# Shaping an antibody against a D-alanyl carrier protein

The starting design is an antibody Fv that sits across a largely helical face of the D-alanyl carrier protein from Lachnospiraceae.

Target sequence: MKEDILEILAELCEDEVVKEEEDVELFESGLLDSMAYLELLMEIETRLGITISPSEVSKDDINTPAKFVEFVMNKA

Starting design: VH: EVKLVESGGGLVKPGGSLKLSCAASGFTDDDNRMSWVRQTPEKRLEWVATIFDTMDFKYSLDSVKGRFTFFRDNARNTLYLQMSSLRSEDTAMYFCSRHLDIFGLAYWGQGTLVTVSS VL: DVLMTQTPLSLPVGLGDQASISCRSSQSLRGKSGIIYLEWYLQKPGQSPKLLIYKVSNRYSGVPDRFSGSGSGTDFTLKISRVEAEDLGVYYCFQQNSETHTFGGGTKLEIK

Predicted complex (target, then binder):
């Protein structure tokens, strides 16, 4: 589960750093933007079966790989 | 029953200001993306601004940056466009629109007319 | 900014004819997930624009199956298999693959 989430995140960021740097800030660094984030939520649903509405999470809740993984795993 | 109603348009001189409102009703989710789109007298459509409030994302047409601010009042379920330093090229019918998930502008209001003229 | 170029600007047709409208983007509209963010809108006289097609080829709710969208990369087409009077108006393509979203210039579908 965690490994699958990180793989999807790395694909959308186009950077493997998110697998290694669990506390890197995803939006301030430019690793994600708003469209990539929306695509990320769609990929999580498509590939892992976990539905996350864009409206149910704030940026501060998921703005690092560690936080994003935790959020997704708690929705599972 | 889903409804978007724009208001606040009018005649204004160049350099003036207007505040547009878009009242939303019938929606069950108050955090969807919303946009302002304008249509010029030549019938050209121009996207003006999009707000994705829960993620603190705001995007706008470069020519309006620094002159327009936009924000959402979730308590009133209303989107605002505060326009200042208005120019004649800002003359248009201003529509608000709400996105369908992350796709298309599925819901549109009737528009409110802004005329910027000496 | 992504430039969206529509052709033709005006398309006269007979009722029952097939119509074809072209939209070209100055860069790819494919997002990181593989989704292509290209949409088509119809604006009838005196009305607000209405969504017809999203993601290149998906018909929005209530849109008749005589409307179809196709394309990839930078070249996209909207086809109407049998034009009806209710189809008349101005058609716009729209991209939202970048933070700055862009409409095409419009194609007026009108009676020959």

Residues are numbered sequentially along each chain, not by an antibody scheme. The heavy chain covers a hydrophobic patch around target F27, L38, M42 and P54, while the first light-chain loop meets acidic target E14, E39 and E43. All structures and effects on binding here are computed from a prediction of the interface, not measured. The starting design is the first lead.

## The hydrophobic patch and its rim

Is the variant with heavy M to E at position 55, heavy I to V at 102 and light S to N at 33 a stronger binder than the current lead? Heavy M55 lies against target F27, Y37, S58 and K59, heavy I102 against target L38 and M42, and light S33 against target E39 and E43.

Result: No, it is predicted to be equivalent. Heavy E55 loses its contacts, but the pose shifts and heavy D56 hydrogen-bonds to target S58 and K59, perhaps compensating. The other two positions keep their neighbors.

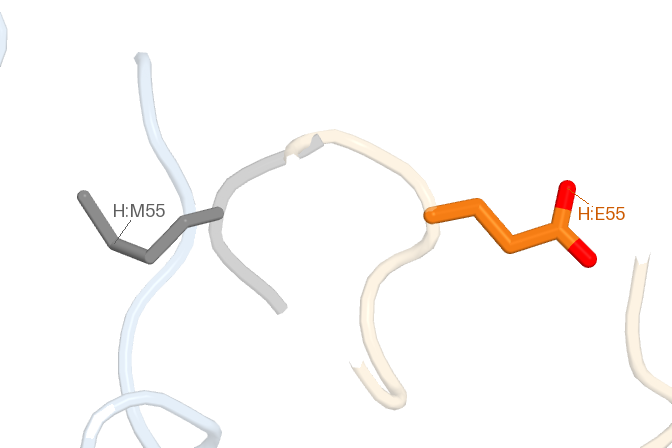
Heavy M to E at position 55, with the old binder laid onto the new pose, the old side chain gray, the new one orange, and no target residue (blue in close-ups) near enough to draw. The close-ups each come from a single predicted structure, whose polar contacts are dashed; the text follows the consensus of the predictions, so the two can differ.

Do light Y to I at position 37 and light E to G at 99 make a weaker or stronger partner? Light Y37 touches target M35 and hydrogen-bonds to target E39; light E99 sits near the like charge of target D33.

Result: Apparently neither, in the model. Light I37 only grazes target M35, and light G99 touches nothing steadily. Relief of repulsion may offset the lost bond.

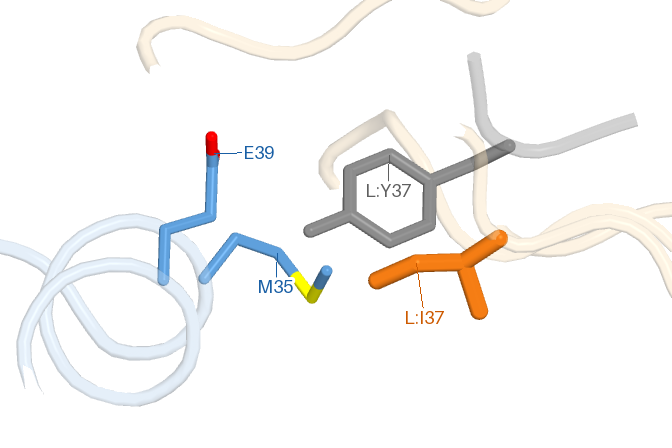
Light Y to I at position 37, with target M35 and E39.

Could heavy D to N at position 31 and heavy Y to N at 59 weaken the interaction? Heavy D31 brushes target S55, and heavy Y59 hydrogen-bonds to target S34.

Result: Unlikely; predicted binding stays similar. Neither asparagine makes a firm contact, so the bond to target S34 seems dispensable.

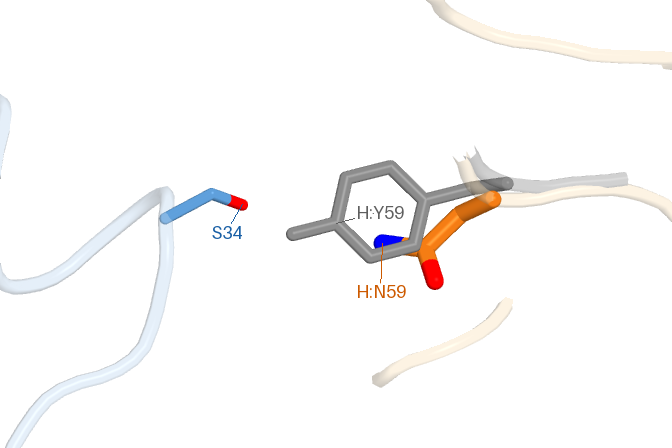
Heavy Y to N at position 59, with target S34.

Is the variant with heavy D to N at position 29, Y to W at 59 and I to V at 102 a stronger binder? Heavy D29 skims target S55, heavy Y59 bonds to target S34, and heavy I102 meets target L38 and M42.

Result: No, it is computed to be equivalent. Heavy W59 keeps the bond, and heavy V102 keeps its neighbors and adds target P54. These swaps largely preserve the chemistry.

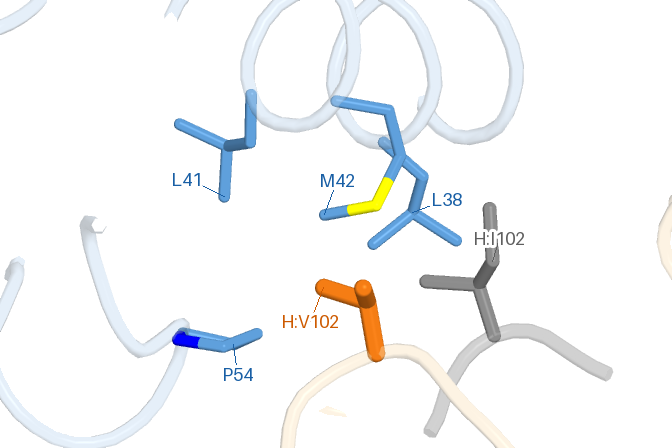
Heavy I to V at position 102, with target L38, L41, M42 and P54.

## Around target E39 and L38

Do light S to D at position 33 and light Y to H at 37 make a weaker or stronger partner? Both old residues hydrogen-bond to target E39, the serine through its backbone.

Result: Weaker, the prediction suggests, and no reliable pose emerges. An aspartate beside target E39 and E43 is probably repelled, though the histidine may contribute.

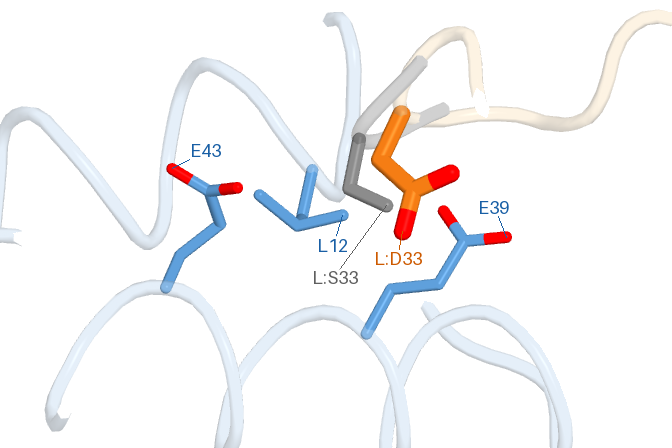
Light S to D at position 33, laid onto the earlier pose, with target L12, E39 and E43.

Could heavy I to L at position 102 and light G to S at 31 weaken the interaction? Heavy I102 rests on target L38 and M42, while light G31 hardly reaches target E39.

Result: Unlikely; it is expected to stay similar. Heavy L102 adds target M35 and E39, and light S31 hydrogen-bonds to target E39. Heavy F103 loses target M42, which may cancel those gains.

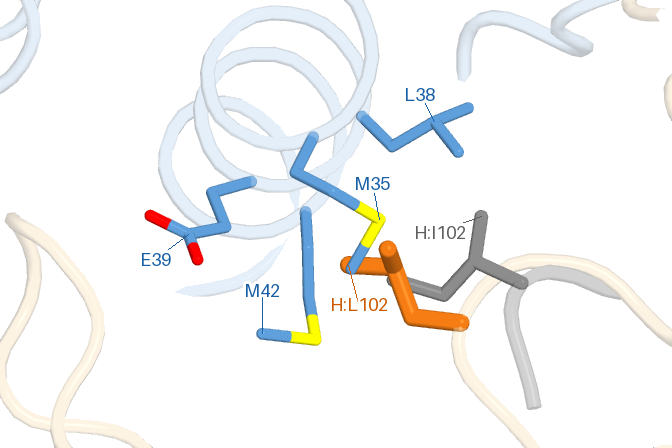
Heavy I to L at position 102, with target M35, L38, E39 and M42.

Is the variant with heavy R to S at position 33 and light S to A at 33 a stronger binder? The arginine lies against target L38, and the serine against target E39 and E43.

Result: No, it is predicted to be weaker, and its placement is uncertain. Serine may be too short to cover target L38, and alanine offers the glutamates no polar side chain.

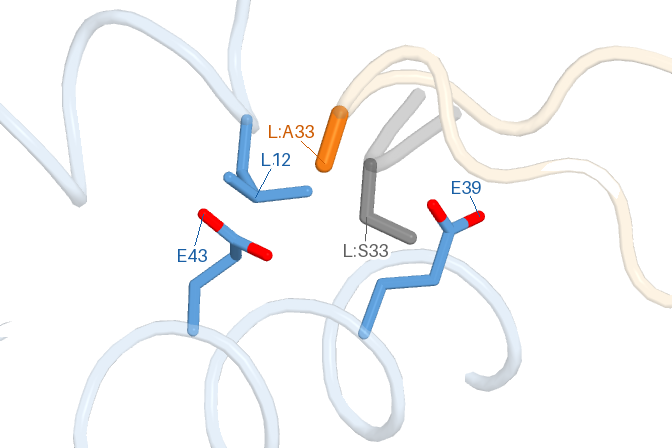
Light S to A at position 33, with target L12, E39 and E43.

## The heavy-chain loops and target F27, P54 and S55

Do heavy D to L at position 31, M to Q at 55, F to V at 57 and F to W at 103 make a weaker or stronger partner? Heavy D31 grazes target S55, heavy M55 and F57 share target F27, and heavy F103 touches target M42.

Result: Much weaker, by prediction, with no dependable pose. Changing both residues that cover target F27 plausibly undoes the hydrophobic fit, though no mutation is isolated.

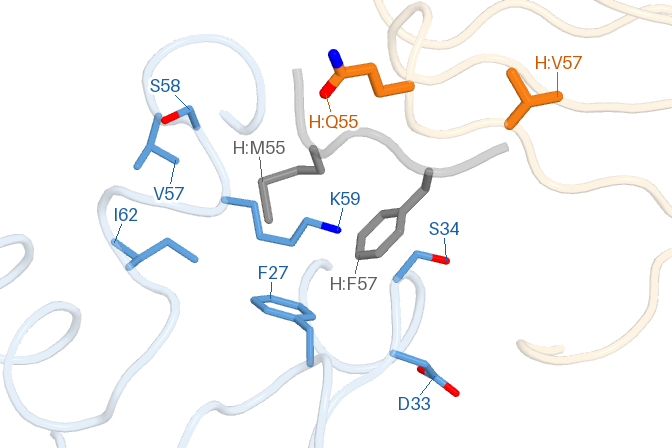
Heavy M to Q at position 55 and F to V at 57, laid onto the earlier pose, with target residues including F27, S34 and K59.

Could heavy D to S at position 29, D to Y at 31 and I to K at 102, with light G to A at 31, weaken the interaction? The aspartates skim target S55, the glycine skims target E39, and the isoleucine sits on target L38 and M42.

Result: Yes, the model suggests so, and it cannot place the variant confidently. Lysine's charge on a hydrophobic patch is the likeliest cause.

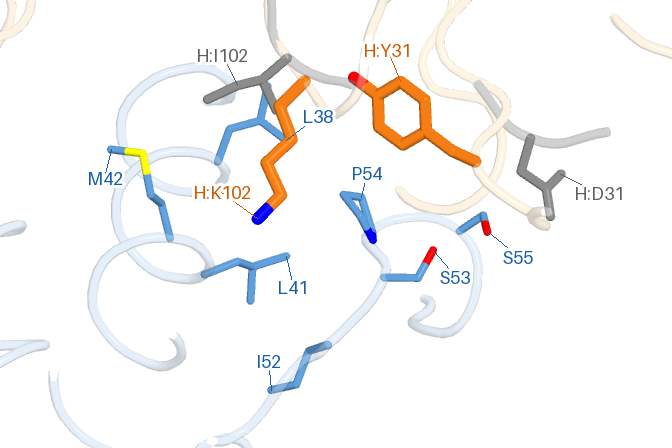
Heavy I to K at position 102 and D to Y at 31, with target residues including L38, M42 and S55.

Is the variant with heavy D to L at position 31, T to S at 54 and F to R at 103 a stronger binder? Heavy D31 brushes target S55, heavy T54 loosely borders target P54 and its neighbors, and heavy F103 touches target M42.

Result: Yes, it is predicted to be stronger, and all three mutations pass into the current lead. Heavy S54 hydrogen-bonds to the backbone of target P54 and nestles against target S55, while heavy L31 and R103 have no steady contact. Heavy F52 and I102 broaden their contacts, although heavy Y59 loses its bond. The smaller serine may let the loop settle, but the credit cannot be divided.

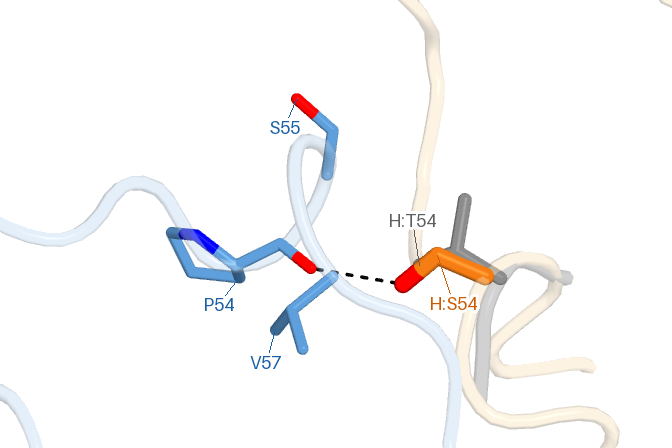
Heavy T to S at position 54, with target P54, S55 and V57.

Do heavy R to H at position 33, F to D at 52 and Y to P at 59 make a weaker or stronger partner? Heavy R33 meets target L38, heavy F52 spans target S34, Y37, L38 and P54, and heavy Y59 grazes target S34.

Result: Much weaker, it appears from the model, with no trustworthy pose. Aspartate probably suits this nonpolar center poorly, and proline may distort the binder's strand.

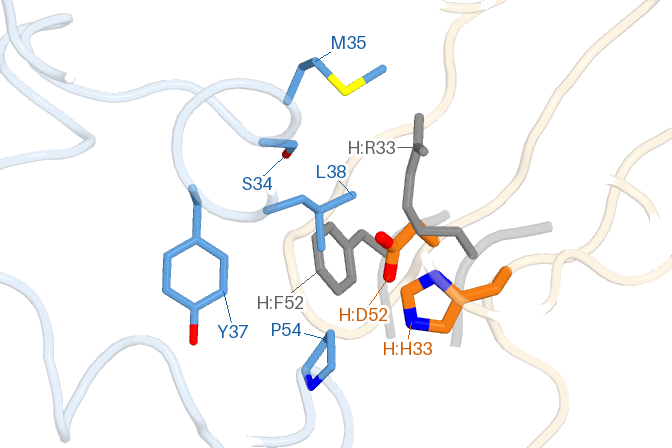
Heavy F to D at position 52 and R to H at 33, with target residues including Y37, L38 and P54.

Could heavy S to Y at position 54 and D to S at 56 weaken the interaction? Heavy S54 bonds to the backbone of target P54, and heavy D56 just reaches target K59.

Result: Yes, predicted binding weakens. Heavy Y54 still touches target S55 but loses the bond, and heavy S56 has no steady contact. Tyrosine's hydroxyl is probably too far out to replace serine's.

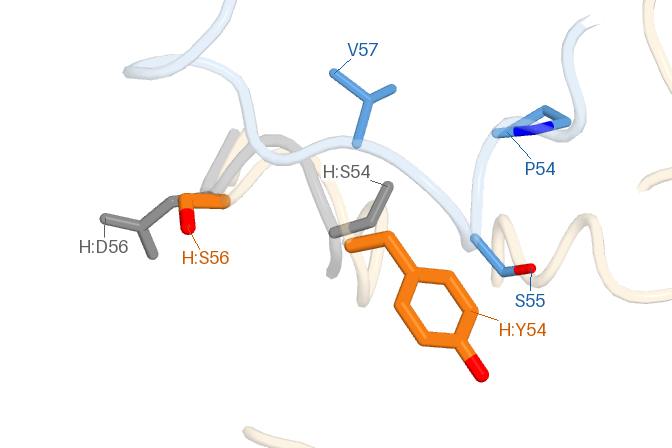
Heavy S to Y at position 54 and D to S at 56, with target P54, S55 and V57.

Is the variant with heavy M to W at position 55, light G to D at 34 and light Q to V at 96 a stronger binder? Heavy M55 fits among target F27, Y37, S58, K59 and I62, light G34 skims target E14, and light Q96 touches target M35.

Result: No, it is computed to be weaker, and its pose is unresolved. Tryptophan may crowd the pocket, and aspartate may repel target E14.

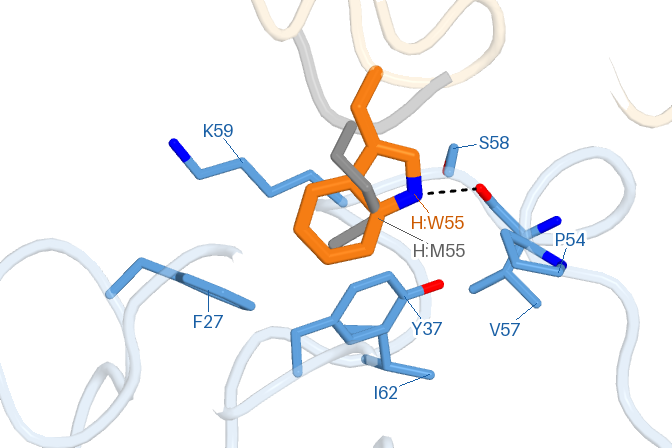
Heavy M to W at position 55, with target residues including F27, Y37, K59 and I62.

## The first light-chain loop and the central contacts

Do heavy I to L at position 102 and light K to R at 32 make a weaker or stronger partner? Heavy I102 touches target M35, L38, E39 and M42. Light K32 touches target C13, L31 and A36 and bonds to the backbone of target G30.

Result: Stronger, the prediction indicates, and both mutations join the current lead. Light R32 hydrogen-bonds to the backbones of target L12 and L31, lies beside target E14, and bonds to target E39 through its own backbone. Heavy L102 gives up target M42, and heavy Y59 regains its bond. Leucine brought no gain in an earlier pairing, so arginine, which can donate hydrogen bonds in several directions, is the likelier contributor.

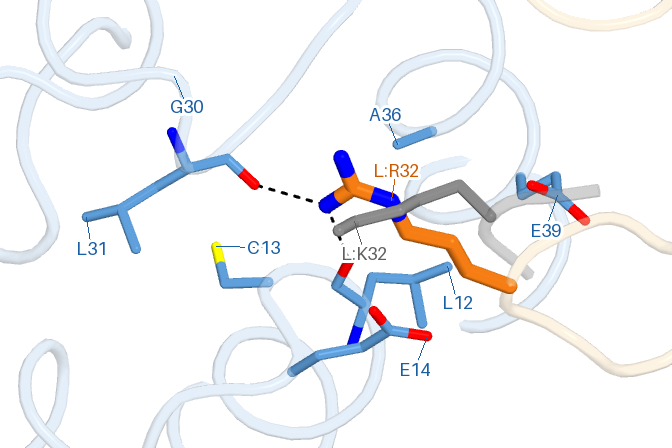
Light K to R at position 32, with the old binder laid onto the new pose and target residues including L12, E14, L31 and E39.

Could heavy R to L at position 33, F to L at 52 and S to T at 54, with light R to K at 32, weaken the interaction? Heavy R33 and F52 cover target L38, heavy S54 bonds to target P54, and light R32 bonds to target L12, L31 and E39.

Result: Yes, predicted binding falls sharply. Heavy L33 barely reaches target L38, heavy L52 retains only target P54, and light K32 loses the hydrogen bonds. Heavy T54 keeps its bond, so the other losses probably matter more.

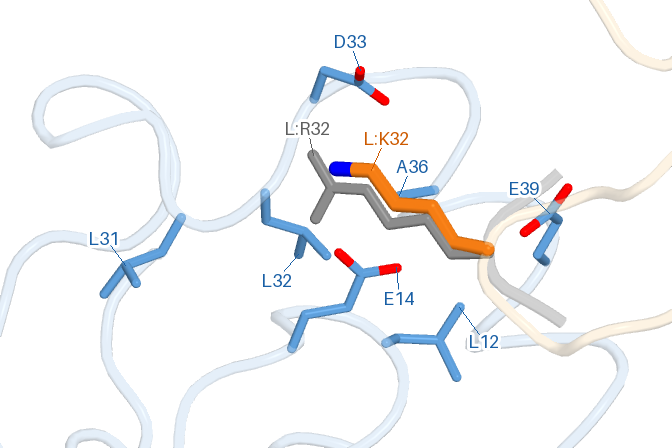
Light R to K at position 32, with target residues including L12, E14, L31 and E39.

Is the variant with heavy F to L at position 52, M to L at 55 and L to I at 102 a stronger binder? Heavy F52 spans target S34, Y37, L38 and P54, heavy M55 sits by target F27 and K59, and heavy L102 meets target M35, L38 and E39.

Result: No, it is modelled as weaker. Heavy L52 loses target Y37 and P54, heavy L55 keeps most of its neighbors, and heavy I102 trades target M35 and E39 for M42. Leucine seems unable to match the phenyl ring's breadth.

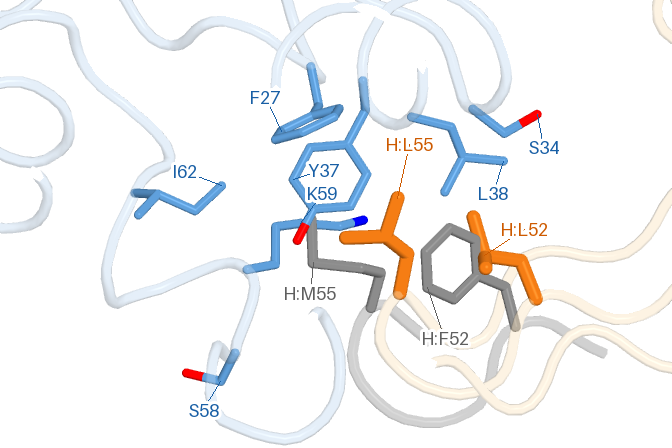
Heavy M to L at position 55 and F to L at 52, with target residues including F27, Y37 and L38.

Do heavy D to E at position 56 and light G to A at 31, S to T at 33 and H to S at 101 make a weaker or stronger partner? Heavy D56 grazes target K59, light G31 grazes target E39, light S33 hydrogen-bonds to that glutamate, and light H101 has no steady contact.

Result: Stronger, it appears from the model, and the current lead takes all four. Light T33 keeps a bond to target E39 and adds contact with target E43, while the other three remain peripheral. Light S98 now bonds to target D33, and heavy Y59 to the backbone of target S34. These polar gains may explain the improvement, though no single mutation can be credited.

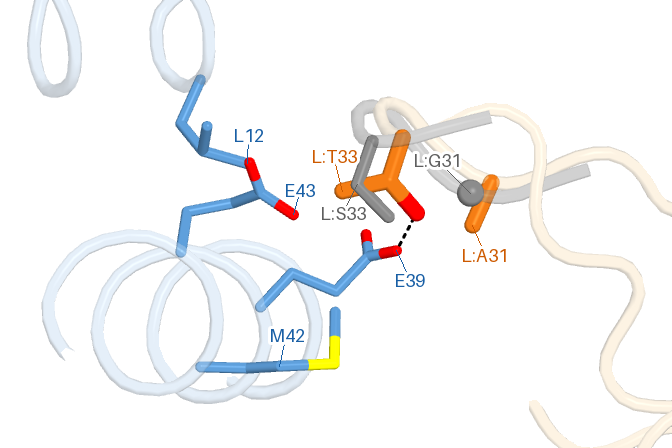
Light S to T at position 33 and G to A at 31, with target L12, E39, M42 and E43.

Could heavy F to S at position 52 and L to Y at 102 weaken the interaction? Both old residues press on target L38, the phenylalanine also covering target S34, Y37 and P54.

Result: Yes, a large loss is predicted, with no credible pose. Serine probably leaves a gap, and tyrosine may be too bulky.

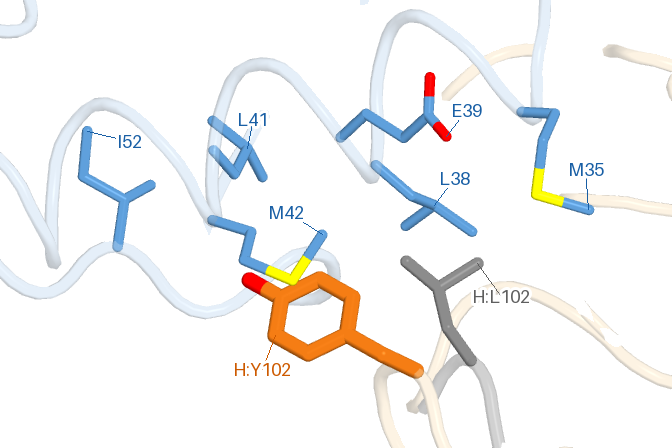
Heavy L to Y at position 102, with target residues including M35, L38, E39 and M42.

## What the target wants

The best design is the current lead. It is predicted to bind far better than the starting design, though its modelled interface is only moderately certain. It carries heavy L31, S54, E56, L102 and R103, and light A31, R32, T33 and S101.

Final design: VH: EVKLVESGGGLVKPGGSLKLSCAASGFTDDLNRMSWVRQTPEKRLEWVATIFDSMEFKYSLDSVKGRFTFFRDNARNTLYLQMSSLRSEDTAMYFCSRHLDLRGLAYWGQGTLVTVSS VL: DVLMTQTPLSLPVGLGDQASISCRSSQSLRARTGIIYLEWYLQKPGQSPKLLIYKVSNRYSGVPDRFSGSGSGTDFTLKISRVEAEDLGVYYCFQQNSETSTFGGGTKLEIK

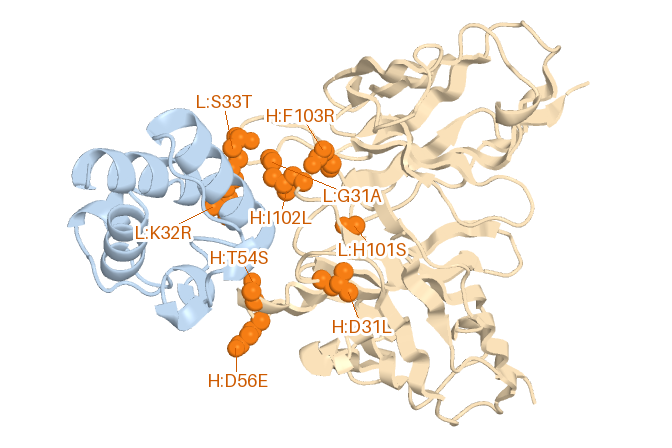
The final complex, with the target pale blue, the binder pale orange, and side chains that differ from the start as orange spheres.

The predictions favor close cover of target F27, Y37, L38 and P54: phenylalanines at heavy 52 and 57, arginine at heavy 33, a flexible methionine at heavy 55, and a medium aliphatic residue at heavy 102. Every variant that replaces heavy F52 or R33 fares worse, although always with other mutations present.

At the rim, they favor hydrogen-bond donors: serine at heavy 54 for the backbone of target P54, arginine at light 32 for the backbones of target L12 and L31, and threonine at light 33 for target E39. Heavy 59 and light 37 tolerate some substitution.

They argue against shrinking or charging heavy 52, placing lysine or tyrosine at heavy 102, adding bulk at heavy 54 or 55, and putting acidic side chains in the first light-chain loop, which faces the target's glutamates.